Mutations in a nanobody designed against a Halobacteriales transcriptional regulator

The target is a transcriptional regulator from Halobacteriales, possibly a single domain of the protein.

Target sequence: MIDGVEEEVDMLDRHLEVLQMVVNNEPIGIVKMSNELGYDHHEIRYSLRILEEENLIEPTQQGAITTDETEAFIENWDEQIDDVRTRLTAMKIGE

Starting nanobody, numbered sequentially along the chain: QVQLQESGGGLVQPGGSLRLSCAASGTDYGYPRMGWYRQAPGKERELVASISYSGDARYAESVEGRFTISRDNVKNTLYLQMNSLKPEDTAMYYCRDFRSQSWGQGTQVTVSS

Predicted starting complex, target first:
Amino acid sequence: MIDGVEEEVDMLDRHLEVLQMVVNNEPIGIVKMSNELGYDHHEIRYSLRILEEENLIEPTQQGAITTDETEAFIENWDEQIDDVRTRLTAMKIGE
Amino acid sequence: QVQLQESGGGLVQPGGSLRLSCAASGTDYGYPRMGWYRQAPGKERELVASISYSGDARYAESVEGRFTISRDNVKNTLYLQMNSLKPEDTAMYYCRDFRSQSWGQGTQVTVSS
């Protein structure tokens, strides 16, 4: 049960790492991201698809770049994470 | 601000072993994915191993089977056990926190007869 949640957290972490790579190095391609982060090409490609569906990156001939919505997402991200943390904390049953 | 400090490097003979440590300190961290990089003179820095919070460990092909990455989330410490060391493993080894993108100062590993 909890192992599945941890796997999803790892995947979310990968999406954020890929987003940060694009923000800091745009335009950037899959091969360079894979080499720098140590994820397989198919994992990078999947994360880029998710980020594109969220309108946080877009593909170009030179690689992935950010969109006009990316900065606002990043500025609001910590609050969204704090909300999830609060919900998870409320799930404790041993104390 | 996360601060990272590596230790455990040194001079060792081929076939020997070393264990590197990386102590993380700073505000209240969550133990994101971490990794070890190395840089030999005249070469680009390369990722050697990484480990996620859940323990998903990955290795460069050149070290797989010889190196083991691990972490102690209670102590905020990352480890790299290096066995069967070769002269080609000679490099400055750096710890990295992928979330904060912080780097340590590095610890030198020299494999020489």

All structures and binding effects come from computation, not measurement.

The first mutant changes the nanobody's Ser54 to Lys and Arg58 to Lys, both in CDR2. The modelled interaction gets weaker. Lys54 replaces a hydrogen bond to target Asp10 with a salt bridge, and Lys58 keeps the salt bridge to target Glu43. In the binder, Tyr37 also gains a contact with target Asn35, and Arg96 with target Glu36. These contacts do not explain the decline, and neither mutation is kept.

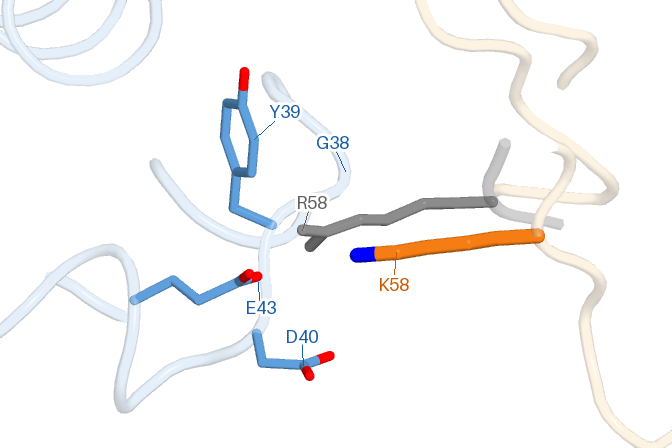
Arg58 to Lys near target Tyr39, Asp40 and Glu43, with the old side chain in gray, the new one in orange and target residues in blue. Only one of the repeated predictions is pictured each time, with dashes for its possible hydrogen bonds; the text counts only contacts that most of the models share.

Ser54 to Gly is next paired with Phe98 to Val in CDR3. This mutant scores far below the starting design. Glycine has no hydroxyl to offer target Asp10, and Val98 still meets target Leu37 but no longer Glu17. Binder Arg33 loses its hydrogen bond to the Leu37 backbone, while binder Ser50 and Arg58 gain contacts around target residues 37 to 39. Shortening both side chains may unsettle this region, although their effects cannot be separated.

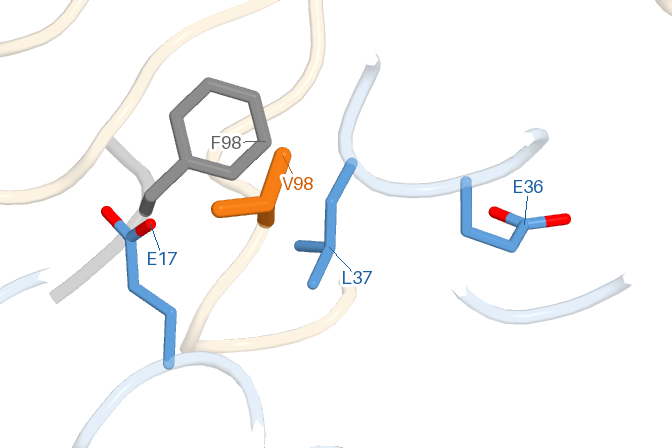
Phe98 to Val beside target Glu17, Glu36 and Leu37.

With Arg33 to Asn in CDR1 and Arg99 to Lys in CDR3, the modelled interface deteriorates sharply, and no reliable binding position is found. In the starting design, Arg33 forms a salt bridge with target Glu17, hydrogen bonds to the Leu37 backbone and to Tyr39, and lies against Tyr39. Arg99 pairs with target Asp13. Lysine preserves that positive charge, whereas asparagine has neither the charge nor the reach of arginine, making position 33 the likelier cause.

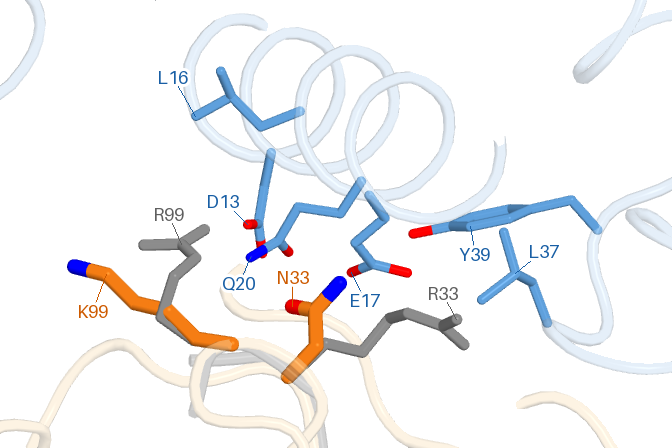
Arg33 to Asn and Arg99 to Lys, overlaid on the earlier design's pose, with target Asp13, Glu17, Leu37 and Tyr39.

Another mutant combines Arg33 to Tyr with Gln101 to Ser in CDR3. The modelled interaction becomes much weaker, again without a dependable pose. Tyrosine is large and can form hydrogen bonds, but it cannot supply a salt bridge to target Glu17. Serine is probably too short to reproduce the hydrogen bond from Gln101 to target Asn24. The starting nanobody remains the best design so far.

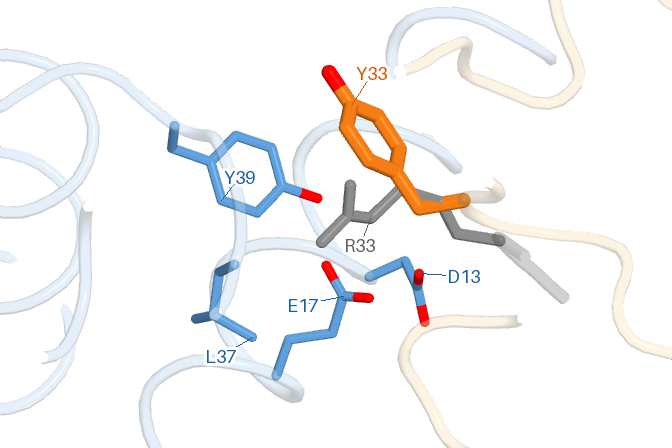
Arg33 to Tyr among target Asp13, Glu17, Leu37 and Tyr39.

Ser52 to Thr in CDR2 is then combined with Arg99 to Leu. The modelled interface improves. Thr52 only grazes target Asp10, to which serine was hydrogen bonded. Leu99 gives up the salt bridge to target Asp13 and rests against Leu16 and Glu17 on the same helix, while binder Pro32 comes into contact with Asp13. Even on this acidic target, covering a leucine and the nonpolar part of a glutamate may be worth more than an ion pair. Both mutations are carried forward.

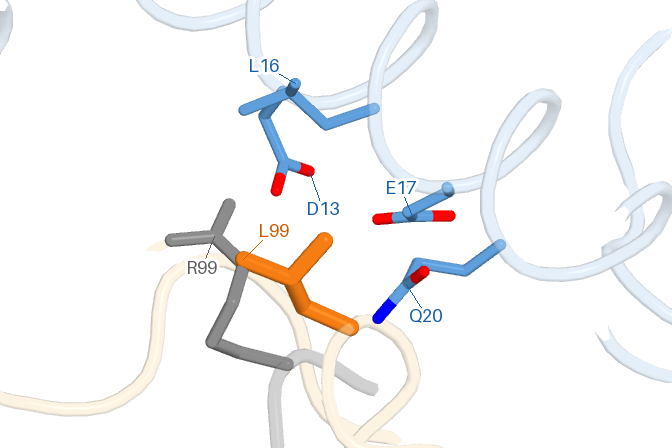
Arg99 to Leu against target Asp13, Leu16, Glu17 and Gln20.

On this new background, Pro32 to Ile in CDR1 is tested with Arg58 to His. The mutant falls far below the best design so far. Ile32 touches target Asp13 as proline did, but His58 has no stable partner, the salt bridge to target Glu43 disappears, and the nanobody shifts on the target. Histidine is shorter than arginine and mostly uncharged at neutral pH. Removing proline may also loosen the loop.

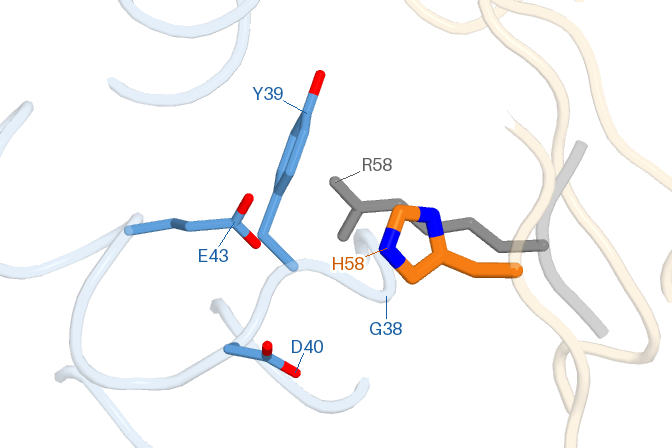
Arg58 to His near target Gly38, Tyr39, Asp40 and Glu43.

Tyr31 to Pro and Met34 to Leu both alter CDR1. Together they make the modelled interaction stronger. Neither position holds a steady contact with the target before or after, so any explanation is indirect. The two residues flank binder Pro32 and Arg33, and a stiffer backbone or different internal packing could help to position that pair. This mutant becomes the best design so far.

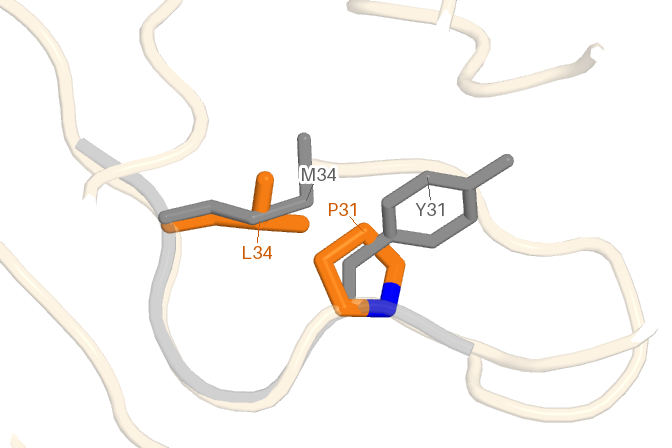
Tyr31 to Pro and Met34 to Leu, with no target residue close enough to be drawn.

The next mutant carries Leu99 to Tyr and Gln101 to Ile. Its modelled interface deteriorates markedly. Tyr99 retains the packing on target Leu16 and Glu17 and adds a hydrogen bond to Asp13. Gln101, which by now lies against target Gln20, gives way to an isoleucine that only brushes Asn24. The aromatic ring may fit less well than leucine, or the polar target residues near position 101 may need a polar partner. Both mutations are dropped.

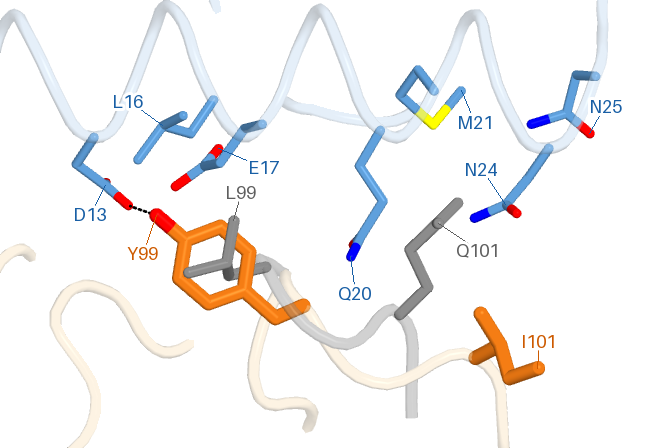
Leu99 to Tyr and Gln101 to Ile along the target helix bearing Asp13, Leu16, Glu17, Gln20 and Asn24.

Gly30 to Pro in CDR1 is paired with Phe98 to Met. The result scores above the best design so far and replaces it. Position 30 makes no lasting target contact in either form, though proline may further restrain the loop. Met98 keeps the packing on target Leu37 and loses that on Glu17. The earlier Val98 did the same, so the Glu17 contact does not account for their different outcomes. A long, flexible hydrophobic side chain may suit this site, but the gain could equally come from Pro30.

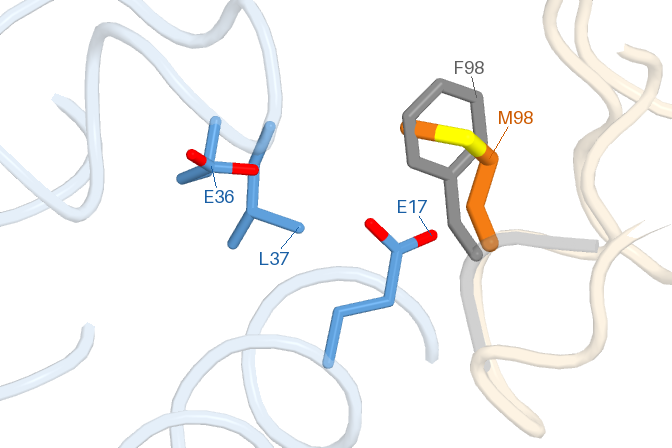
Phe98 to Met beside target Glu17, Glu36 and Leu37.

When Arg33 to Val accompanies Leu99 to Asn, the modelled interaction gets far weaker and the nanobody cannot be placed with confidence. The valine side chain can provide none of the polar bonds that arginine makes to target Glu17, Leu37 and Tyr39. Asparagine, in turn, puts a polar amide where leucine covered target Leu16. Either loss could contribute.

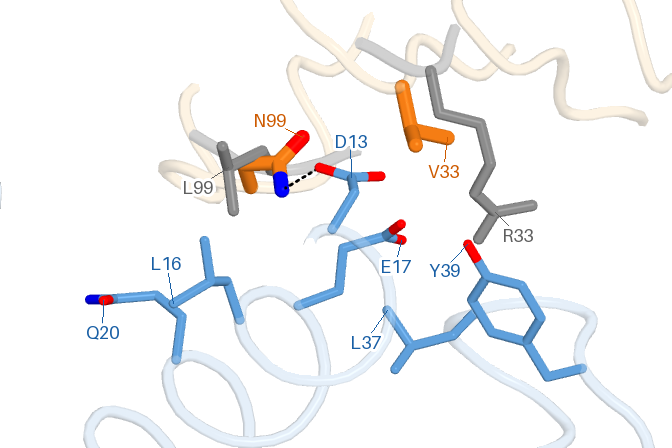
Arg33 to Val and Leu99 to Asn with target Leu16, Glu17, Leu37 and Tyr39.

Ser54 to Tyr and Arg58 to Asn change CDR2, and the mutant scores below the best design so far. Ser54 now barely reaches target Asp10, whereas Tyr54 lies against both Glu6 and Asp10. Asn58 loses the salt bridge to target Glu43. Binder Gln101 exchanges its hydrogen bond to the target's Gln20 backbone for contacts with Glu17, Met21 and Asn24. The decline is smaller than with His58, so the new packing may partly offset the lost ion pair, but the mutations are not kept.

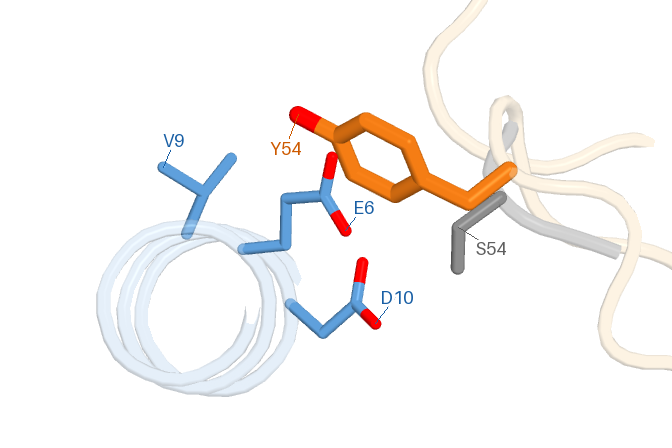
Ser54 to Tyr beside target Glu6, Val9 and Asp10.

A further mutant joins Arg33 to Leu with Arg58 to Phe. The modelled interface deteriorates severely, leaving no trustworthy pose. Hydrophobic side chains replace the charged partners of target Glu17 and Glu43. Their bulk apparently cannot substitute for salt bridges and hydrogen bonds, and the result matches the other replacements of Arg33.

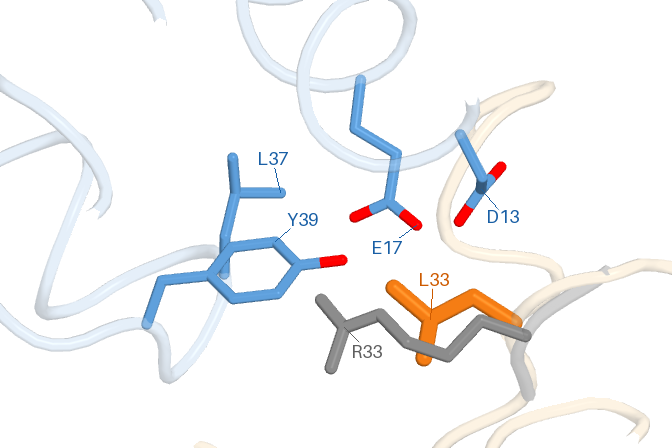
Arg33 to Leu, overlaid on the earlier design's pose, with target Asp13, Glu17, Leu37 and Tyr39.

In CDR3, Met98 to Gln is tested with Leu99 to Tyr. The modelled interaction is much weaker. Gln98 is similar in length to methionine but polar, and it only skims target Glu17, Glu36 and Leu37. Tyr99 meets target Leu16 but not Glu17. Binder Arg96 gains a hydrogen bond to the target's Glu36 backbone, while Pro32 loses target Asp13 and Gln101 loses its bond to target Gln20. Poorer hydrophobic packing by the loop is a plausible cause.

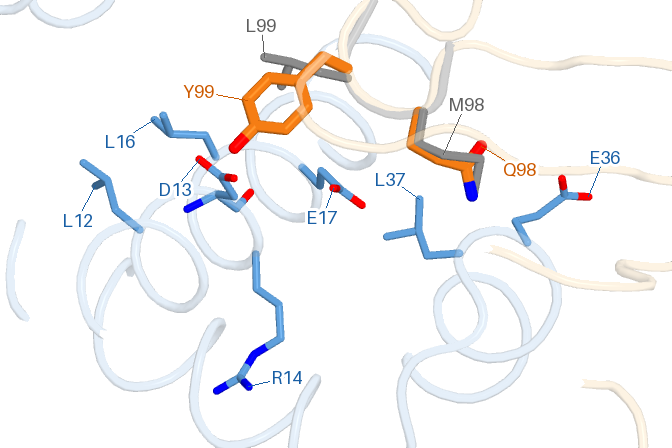
Met98 to Gln and Leu99 to Tyr with target Asp13, Leu16, Glu17, Glu36 and Leu37.

Combining Arg58 to Asp with Leu99 to Met gives a mutant that scores far below the best design so far. Asp58 finds no steady partner, and its negative charge is probably unwelcome near target Glu43. Met99 keeps the contacts with target Leu16 and Glu17 and extends to Asp13, which binder Pro32 no longer touches. Binder Gln101 moves its hydrogen bond from target Gln20 to Asn24 and meets Met21.

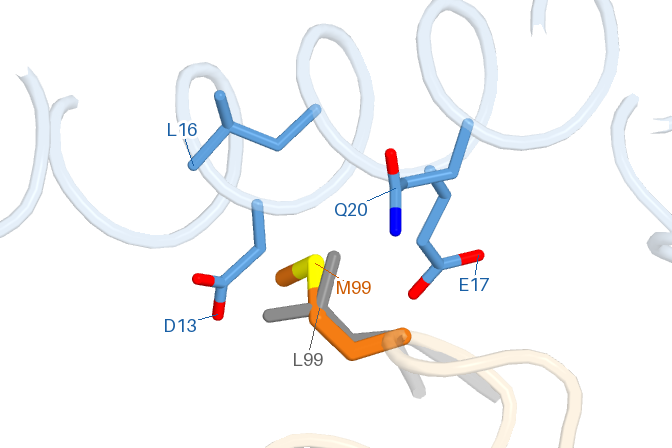
Leu99 to Met against target Asp13, Leu16, Glu17 and Gln20.

Leu99 to Met is also tested with Arg58 to Ser. Here too the modelled interface deteriorates sharply. Ser58 makes no stable target contact, Met99 packs as in the preceding mutant, and binder Pro32 and Gln101 change in much the same way. Since serine is neutral, charge repulsion is not needed for a large decline. The missing salt bridge to target Glu43, the methionine, or both may be responsible.

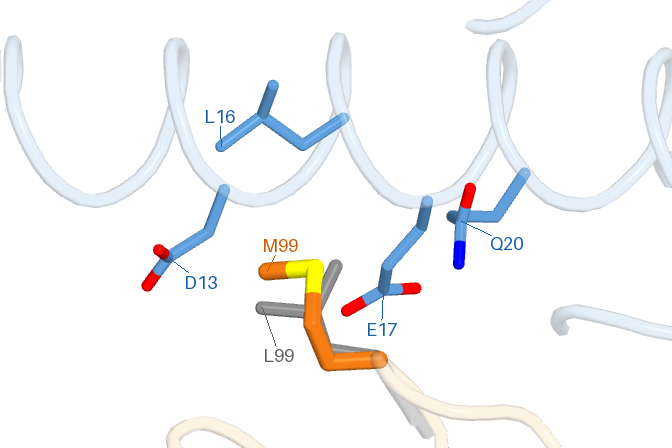
Leu99 to Met, from the mutant with Ser58, with target Asp13, Leu16, Glu17 and Gln20.

With Ser54 to Lys and Leu99 to Gly, the modelled interaction gets much weaker. Lys54 rests on target Glu6, without the salt bridge to Asp10 seen earlier. Gly99 abandons target Leu16 and Glu17 and hardly reaches Gln20. Binder Arg58 gains a hydrogen bond to the target's Gly38 backbone, and Gln101 switches its bond from target Gln20 to Asn24. The loss of leucine's packing, perhaps along with a looser loop, is the most likely explanation.

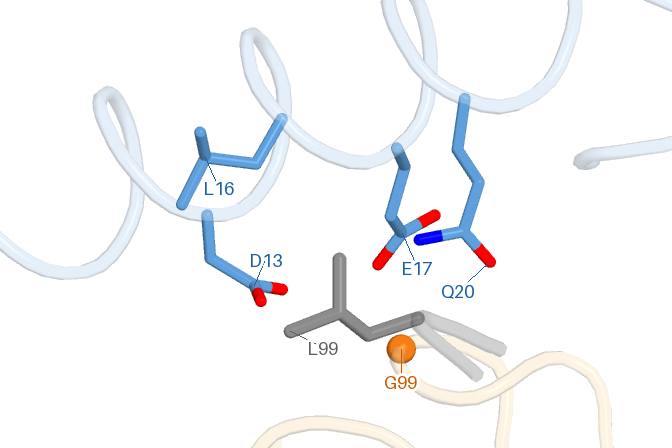
Leu99 to Gly facing target Asp13, Leu16, Glu17 and Gln20.

The best design overall carries Gly30 to Pro, Tyr31 to Pro, Met34 to Leu, Ser52 to Thr, Phe98 to Met and Arg99 to Leu. Its modelled interaction is far stronger than that of the starting nanobody, and its interface is predicted with confidence.

Final sequence: QVQLQESGGGLVQPGGSLRLSCAASGTDYPPPRLGWYRQAPGKERELVASITYSGDARYAESVEGRFTISRDNVKNTLYLQMNSLKPEDTAMYYCRDMLSQSWGQGTQVTVSS

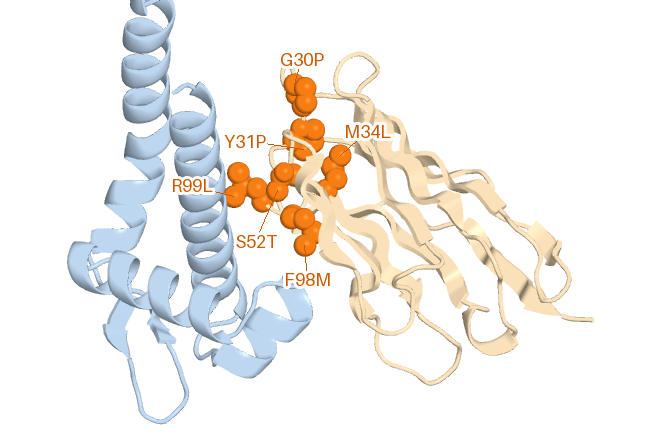
The final complex, with the target in pale blue, the binder in pale orange and side chains that differ from the start as orange spheres.

For this target, the predictions favor arginine at two binder positions, with the caution that every mutation was tested as part of a pair. Arg33 appears central, joining target Glu17, the Leu37 backbone and Tyr39, and no mutant without it has a reliable pose. Arg58 pairs with target Glu43, and every mutant replacing it scores lower, even with lysine. In CDR3, the predictions favor fairly long hydrophobic residues, with Met98 on target Leu37 and Leu99 on target Leu16 and Glu17. Binder Pro32 on target Asp13, polar Gln101 at target Gln20, and framework Tyr37 bonded to the target's Glu36 backbone complete the interface. Prolines at 30 and 31, with leucine at 34, may support CDR1 without touching the target. The changes to avoid, on these predictions, are replacing either arginine, placing a short or polar residue at 98, and using glycine, asparagine or tyrosine at 99. Adding charge or bulk at 54 brings new contacts but no predicted gain.